# Mutating a minibinder against a Cytophagales YDG domain

The surface covered by this 64-residue minibinder combined helix, strand and loop on a YDG domain-containing protein from Cytophagales, with hydrophobic side chains lying among charged ones. All structures and effects described here were predicted, and none rests on a binding measurement.

Target sequence: MPHFGHVSYYRPGDVLDSRLALSRAGLHRPTRTGVSGSADEGADSIILADQYADDDFREDDLTYSGSGGRDPRSGRQTAHQEMSGRNLYLHKSLENGHPVRVFRRIAVDSGFGYRYEGLYRVVATVYEAGKAGFLVWKFRLVPH

Starting binder: SIEEILRKHSPGLTGEEKASLFEFARMTPAEQDRRLAELALEGASLRVMFAFVSVYVDLYVMRQ

Predicted starting complex, target first:
Amino acid sequence: MPHFGHVSYYRPGDVLDSRLALSRAGLHRPTRTGVSGSADEGADSIILADQYADDDFREDDLTYSGSGGRDPRSGRQTAHQEMSGRNLYLHKSLENGHPVRVFRRIAVDSGFGYRYEGLYRVVATVYEAGKAGFLVWKFRLVPH
Amino acid sequence: SIEEILRKHSPGLTGEEKASLFEFARMTPAEQDRRLAELALEGASLRVMFAFVSVYVDLYVMRQ
Repeated sequence: MPHFGHVSYYRPGDVLDSRLALSRAGLHRPTRTGVSGSADEGADSIILADQYADDDFREDDLTYSGSGGRDPRSGRQTAHQEMSGRNLYLHKSLENGHPVRVFRRIAVDSGFGYRYEGLYRVVATVYEAGKAGFLVWKFRLVPH
Repeated sequence: SIEEILRKHSPGLTGEEKASLFEFARMTPAEQDRRLAELALEGASLRVMFAFVSVYVDLYVMRQ
């Protein structure tokens, strides 16, 4: 069951060591996927991969690309993304306005950490052709 | 119910858009995915896309 909002005493700017640490803290429960939540209640947390780090010079807003239709070996988009899987969670969050905890993977001396960026809200979605010409779900989030 | 889902998401649509949405709700998930892609490629408005996707998600939730 999703938990919306801050968890315990964790604050924006805190850095956690691993996906396992995020899961144990209740901050981002899945250890292998970047969206936590349910289709019924929405997403309660997301993790931004490196491909979105280049866009973080944009003030406060961010765009999150949906999942699906990728070749698992190369990572290339090879089909249109469906409105399935975790894309459903983010659409539900657009409908209900529940806050989403956002984490960004960052480089640290010992490898990677996960910085808590705070609470965001999904405010828009589009379904449009990405780099490879296949339709991709995109979700725009703003600070809550 | 399907009727409640359609009633929830159809306000603001034209009569023709409502008829298309009602037809969409009766499609299989594979047909619905194809229809969403067609709408996107045809340049359907964000309001129309939101209505169709919202029905899709609510139907998915109802079936779980």

Below, numbered positions belong to the binder, and residue names such as H91 belong to the target. Each mutant was compared with its parent, the best design up to that point.

## 1. Positions 36 and 54

L to F at position 36, with S to D at position 54, was predicted to diminish binding. In the parent, the leucine in helix 3 grazed M83 and Y127, while the serine in helix 4 hydrogen-bonded to H91 and E95. The mutant could not be placed reliably, though an aspartate beside the acidic E95 may have been repelled.

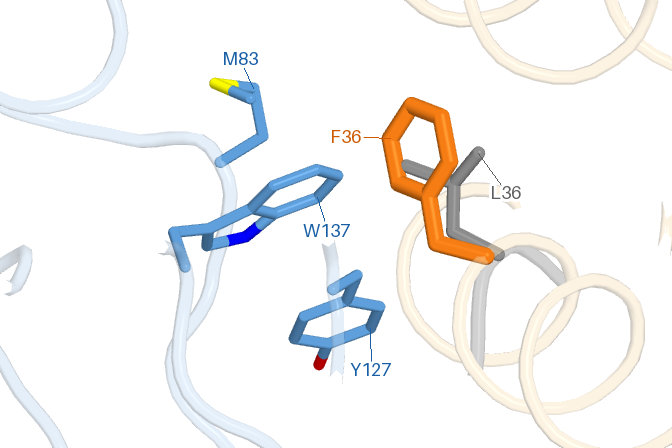
L to F at position 36 near M83, Y127 and W137, with the old side chain gray, the new one orange and target residues blue. In every panel, a dashed line is a polar contact in that particular model; the text follows the consensus of the predictions, so the two can differ.

## 2. Positions 49 and 56

Changing M to I at position 49 and Y to W at position 56 diminished predicted binding. The methionine had rested on Y127, and the tyrosine had touched M83 and L88 and hydrogen-bonded to the M83 backbone. Branching or extra bulk may have spoiled the fit, but the mutant's pose was too uncertain to tell.

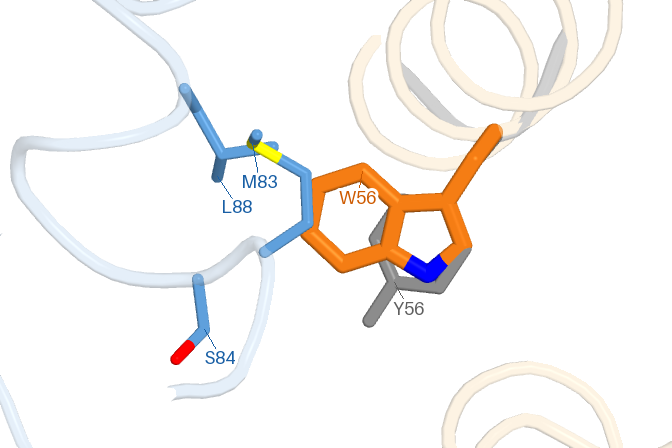
Y to W at position 56, overlaid on the parent's pose, with M83, S84 and L88.

## 3. Positions 41 and 53

L to A at position 41 and V to T at position 53 were together predicted to diminish binding, and left no dependable pose. The leucine had covered L135, and the valine had nestled against M83, H91 and W137. Shortening one and making the other polar plausibly weakened hydrophobic packing.

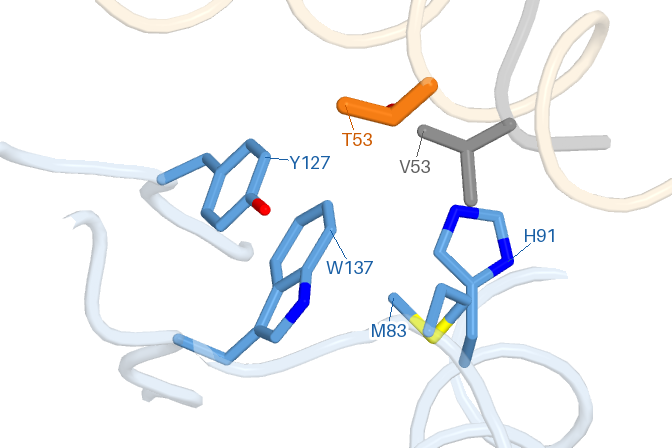
V to T at position 53 among M83, H91, Y127 and W137.

## 4. Positions 33 and 50

D to Q at position 33, with F to Y at position 50, was predicted to boost binding greatly. The aspartate had sat against the like-charged E82. Neutral glutamine kept that contact, reached M83 and hydrogen-bonded to its backbone. The tyrosine lay on H91, L94 and E95, as the phenylalanine had.

Elsewhere, the lysine at position 8 gained a salt bridge to E95, while hydrogen bonds from position 54 to E95 and position 56 to M83 disappeared. Relief of repulsion was a plausible cause of the gain, although neither mutation was tested alone. This mutant became the parent.

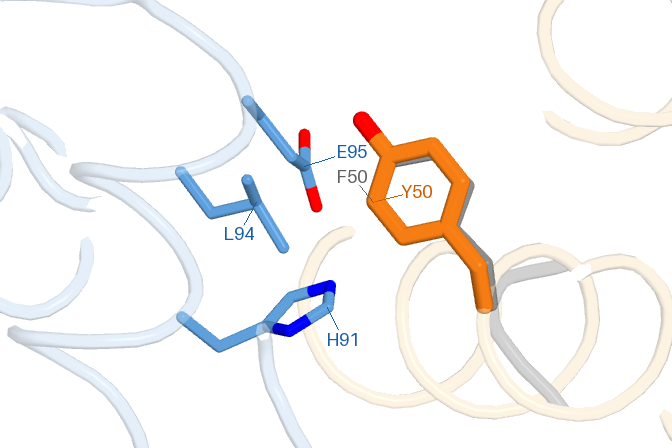
F to Y at position 50 beside H91, L94 and E95.

## 5. Positions 33 and 58

Q to E at position 33, plus D to N at position 58, sharply diminished predicted binding. Glutamate restored a negative charge where the parent touched E82, and asparagine removed the charge that had paired with K92, albeit near E95. Either could have hurt, and no trustworthy pose emerged.

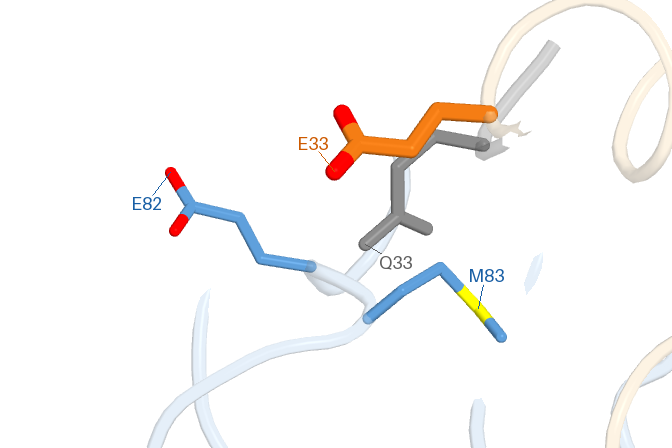
Q to E at position 33 next to E82 and M83.

## 6. Positions 41 and 53

The mutant with L to V at position 41 and V to H at position 53 was predicted to have greatly diminished binding. Its placement was unresolved. Valine may have been too short to reach L135, and histidine too large or polar for the space beside M83, H91 and W137.

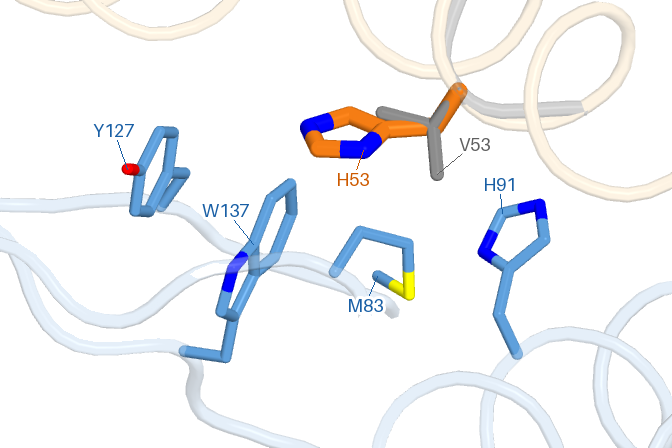
V to H at position 53, overlaid on the parent's pose, with M83, H91, Y127 and W137.

## 7. Positions 37 and 61

A to R at position 37 and V to I at position 61 were predicted to diminish binding. Arginine lay against H80, Y127 and L135, which alanine had only brushed, and isoleucine retained the contacts with A39 and D40. Position 56, however, lost touch with L88. The contacts did not clearly explain the decline.

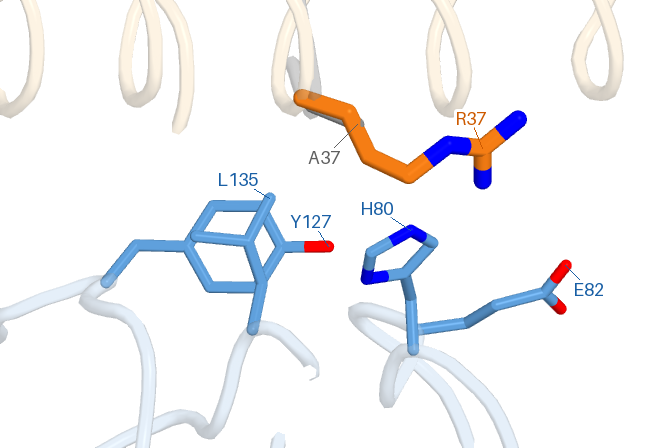
A to R at position 37 with H80, E82, Y127 and L135.

## 8. Positions 36 and 61

With L to Q at position 36 and V to A at position 61, predicted binding diminished steeply. The leucine had skimmed Y127 and W137, and the valine had leaned on the loop at A39 and D40. Both mutations reduced hydrophobic surface, which may explain why no credible pose was found.

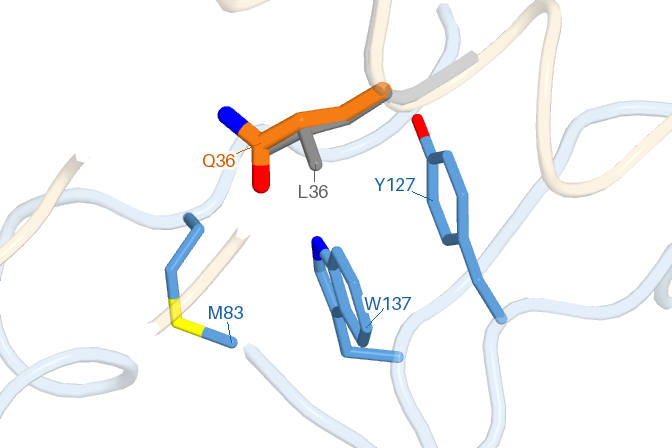
L to Q at position 36 near M83, Y127 and W137.

## 9. Positions 57 and 61

V to Q at position 57, alongside V to Y at position 61, was predicted to diminish binding severely. Glutamine hydrogen-bonded to the L88 backbone and touched L88 and K92, but gave up the valine's contacts with M83 and H91. Tyrosine kept D40 but lost A39, and the salt bridge from position 58 to K92 broke. The new hydrogen bond apparently could not offset these losses.

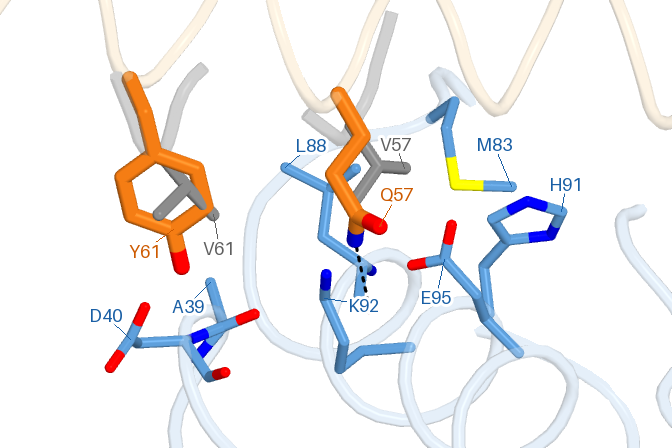
V to Q at position 57 and V to Y at position 61, with A39, D40, M83, L88, H91 and K92.

## 10. Positions 33 and 61

A large drop in predicted binding followed Q to Y at position 33 and V to L at position 61. Tyrosine lay against H80 and E82, abandoning M83 and the backbone hydrogen bond, and position 57 also lost M83. Leucine still touched A39 and D40, so the looser hold on M83 seemed the likelier cause.

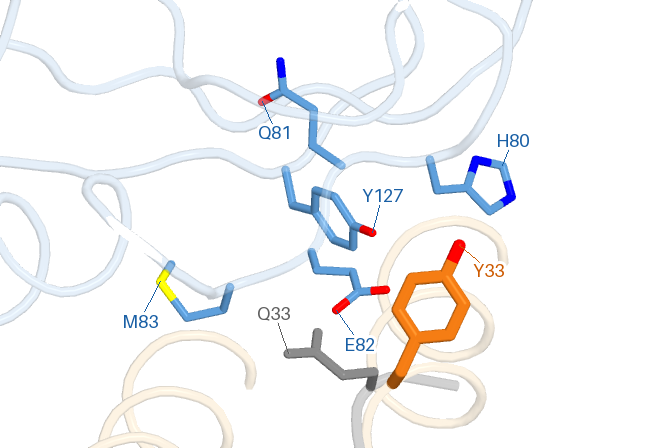
Q to Y at position 33 with H80, E82 and M83.

## 11. Positions 33 and 53

Q to W at position 33 and V to S at position 53 were predicted to diminish binding heavily, and the pose became uncertain. Both original residues had touched M83. Tryptophan may have crowded that loop, while the small, polar serine may have left a gap beside H91 and W137.

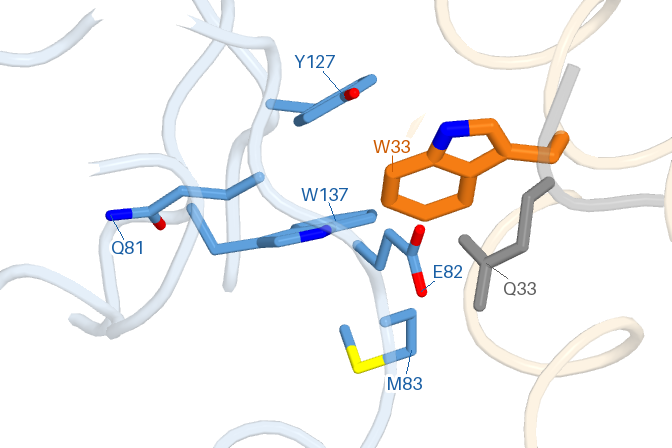
Q to W at position 33 near E82, M83, Y127 and W137.

## 12. Positions 33 and 53

Pairing Q to R at position 33 with V to Q at position 53 greatly diminished predicted binding. Arginine formed a salt bridge with E82, and the new glutamine still touched H91 and W137. Both positions lost M83, however, suggesting that a charge pair could not replace the packing and backbone hydrogen bond there.

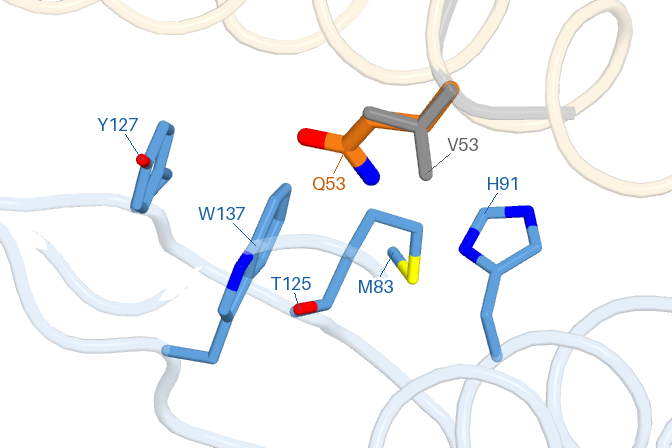
V to Q at position 53 among M83, H91, Y127 and W137.

## 13. Positions 40 and 58

A to N at position 40, with D to S at position 58, was predicted to diminish binding substantially. The alanine had fitted against Y127 and L135, where a larger polar group might clash, and serine could not preserve the salt bridge to K92. Without a reliable pose, both explanations remained tentative.

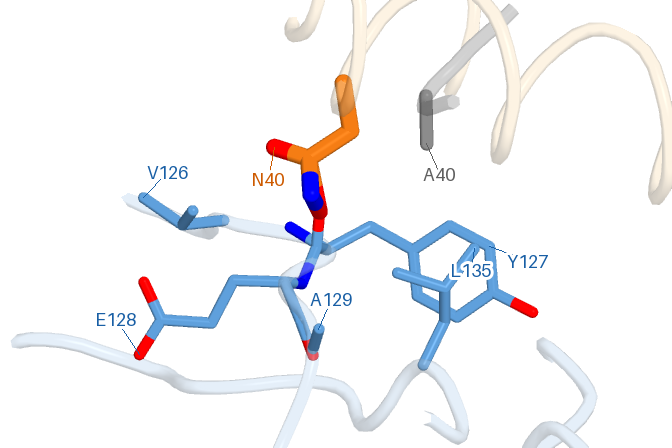
A to N at position 40 near Y127, A129 and L135.

## 14. Positions 8 and 61

K to E at position 8 and V to P at position 61 left predicted binding much diminished and the arrangement unclear. The lysine in helix 1 had paired with E95, despite lying near K92, so charge reversal may have turned attraction into repulsion. Proline may also have distorted helix 4 where it met A39 and D40.

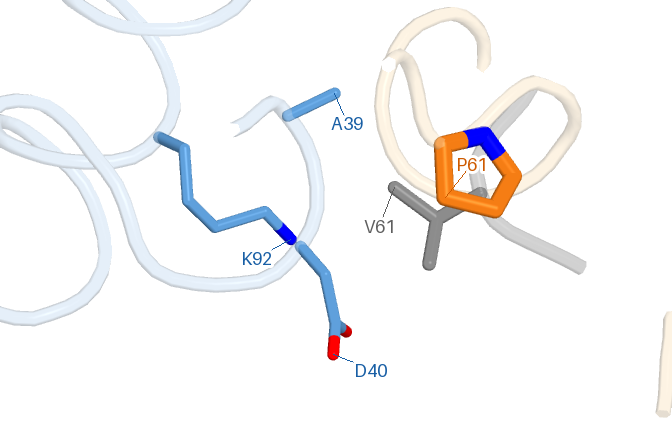
V to P at position 61, overlaid on the parent's pose, with A39, D40 and K92.

## 15. Positions 2 and 16

I to T at position 2, with E to R at position 16, was predicted to boost binding strongly. These sites, in helices 1 and 2, made no consistent target contact before or after. Position 36 nevertheless settled onto W137, and position 54 onto E95. The effect was presumably indirect, perhaps through the binder's fold or overall charge. Both mutations were carried forward.

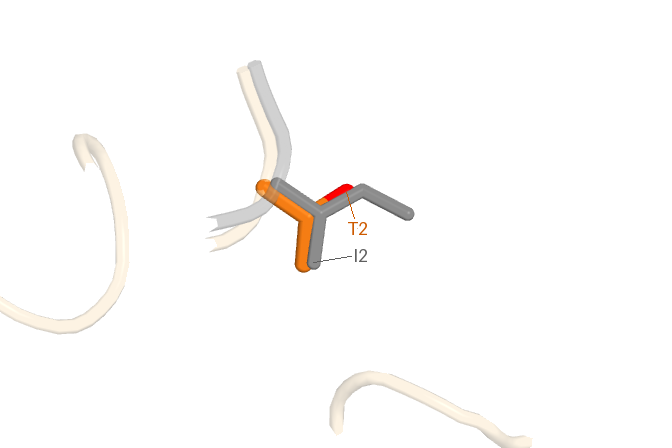
I to T at position 2, with no target residue close enough to draw.

## 16. Positions 36 and 37

L to M at position 36 and A to N at position 37 left predicted binding essentially unchanged. Asparagine pressed against Y127 and L135, and both it and position 33 gained hydrogen bonds to Y127. Methionine only grazed W137, where leucine had packed, while positions 33 and 53 lost packing against M83 and position 54 against E95. Gains and losses seemed to cancel, and the parent was retained.

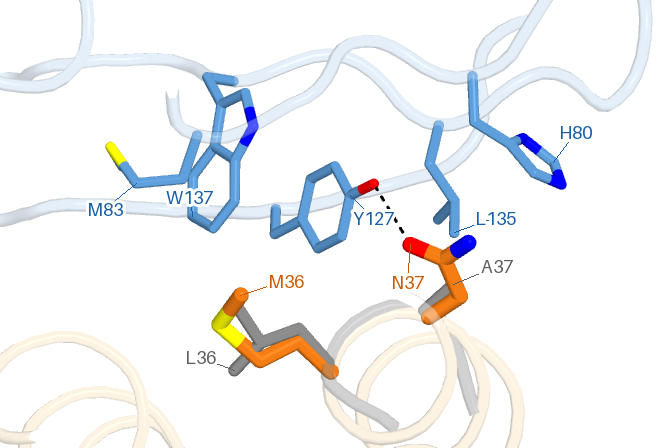
L to M at position 36 and A to N at position 37, with H80, M83, Y127, L135 and W137.

## 17. Positions 9 and 46

H to F at position 9 and L to E at position 46 were predicted to boost binding. Phenylalanine rested against E95, which histidine had scarcely reached. Position 46, in helix 4, stayed peripheral, brushing V123 and A124 instead of T125 and V126. The salt bridge from position 8 to E95 and the packing of position 33 against M83 were lost. The ring's closer fit may have helped, as may replacing a marginal leucine with a polar residue. Both mutations were kept.

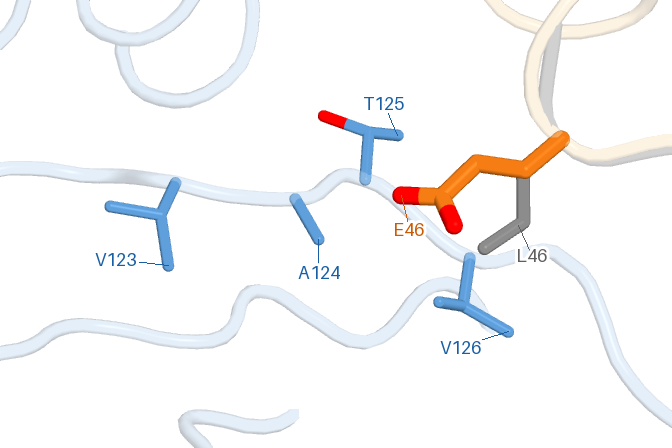
L to E at position 46 near V123, A124, T125 and V126.

## What the predictions favored

Mutant 17 was the best design overall, with a confidently modelled interface and far stronger predicted binding than the start. It carried the mutations from mutants 4, 15 and 17.

Final binder: STEEILRKFSPGLTGREKASLFEFARMTPAEQQRRLAELALEGASERVMYAFVSVYVDLYVMRQ

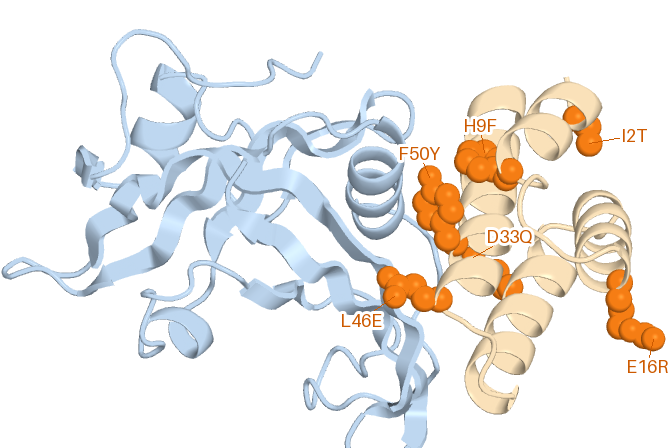
The final complex, with the target pale blue, the binder pale orange and side chains that differ from the start as orange spheres.

Because mutations came in pairs, preferences at single positions remained inferences. The predictions favored compact hydrophobic residues along helix 4, with valines at positions 53 and 57 over M83, L88, H91 and W137, and another at position 61 against A39 and D40. Tyrosines at positions 50, 56 and 60 flanked them. Alanine at position 40, leucines at 36 and 41, and methionine at 49 covered Y127, L135 and W137, while phenylalanine at position 9 met E95.

The favored polar residues were glutamine at position 33 for the M83 backbone, serine at 54 for H91, and aspartate at 58 for K92. Threonine at position 2, arginine at 16 and glutamate at 46 accompanied gains with little or no direct contact.

The predictions argued against acids at positions 8, 33 and 54, which lay near E82 or E95, against removing the charge at 58, and against polar or bulky replacements for the valines. Mutants that added a hydrogen bond or salt bridge while losing packing on M83 showed no predicted gain.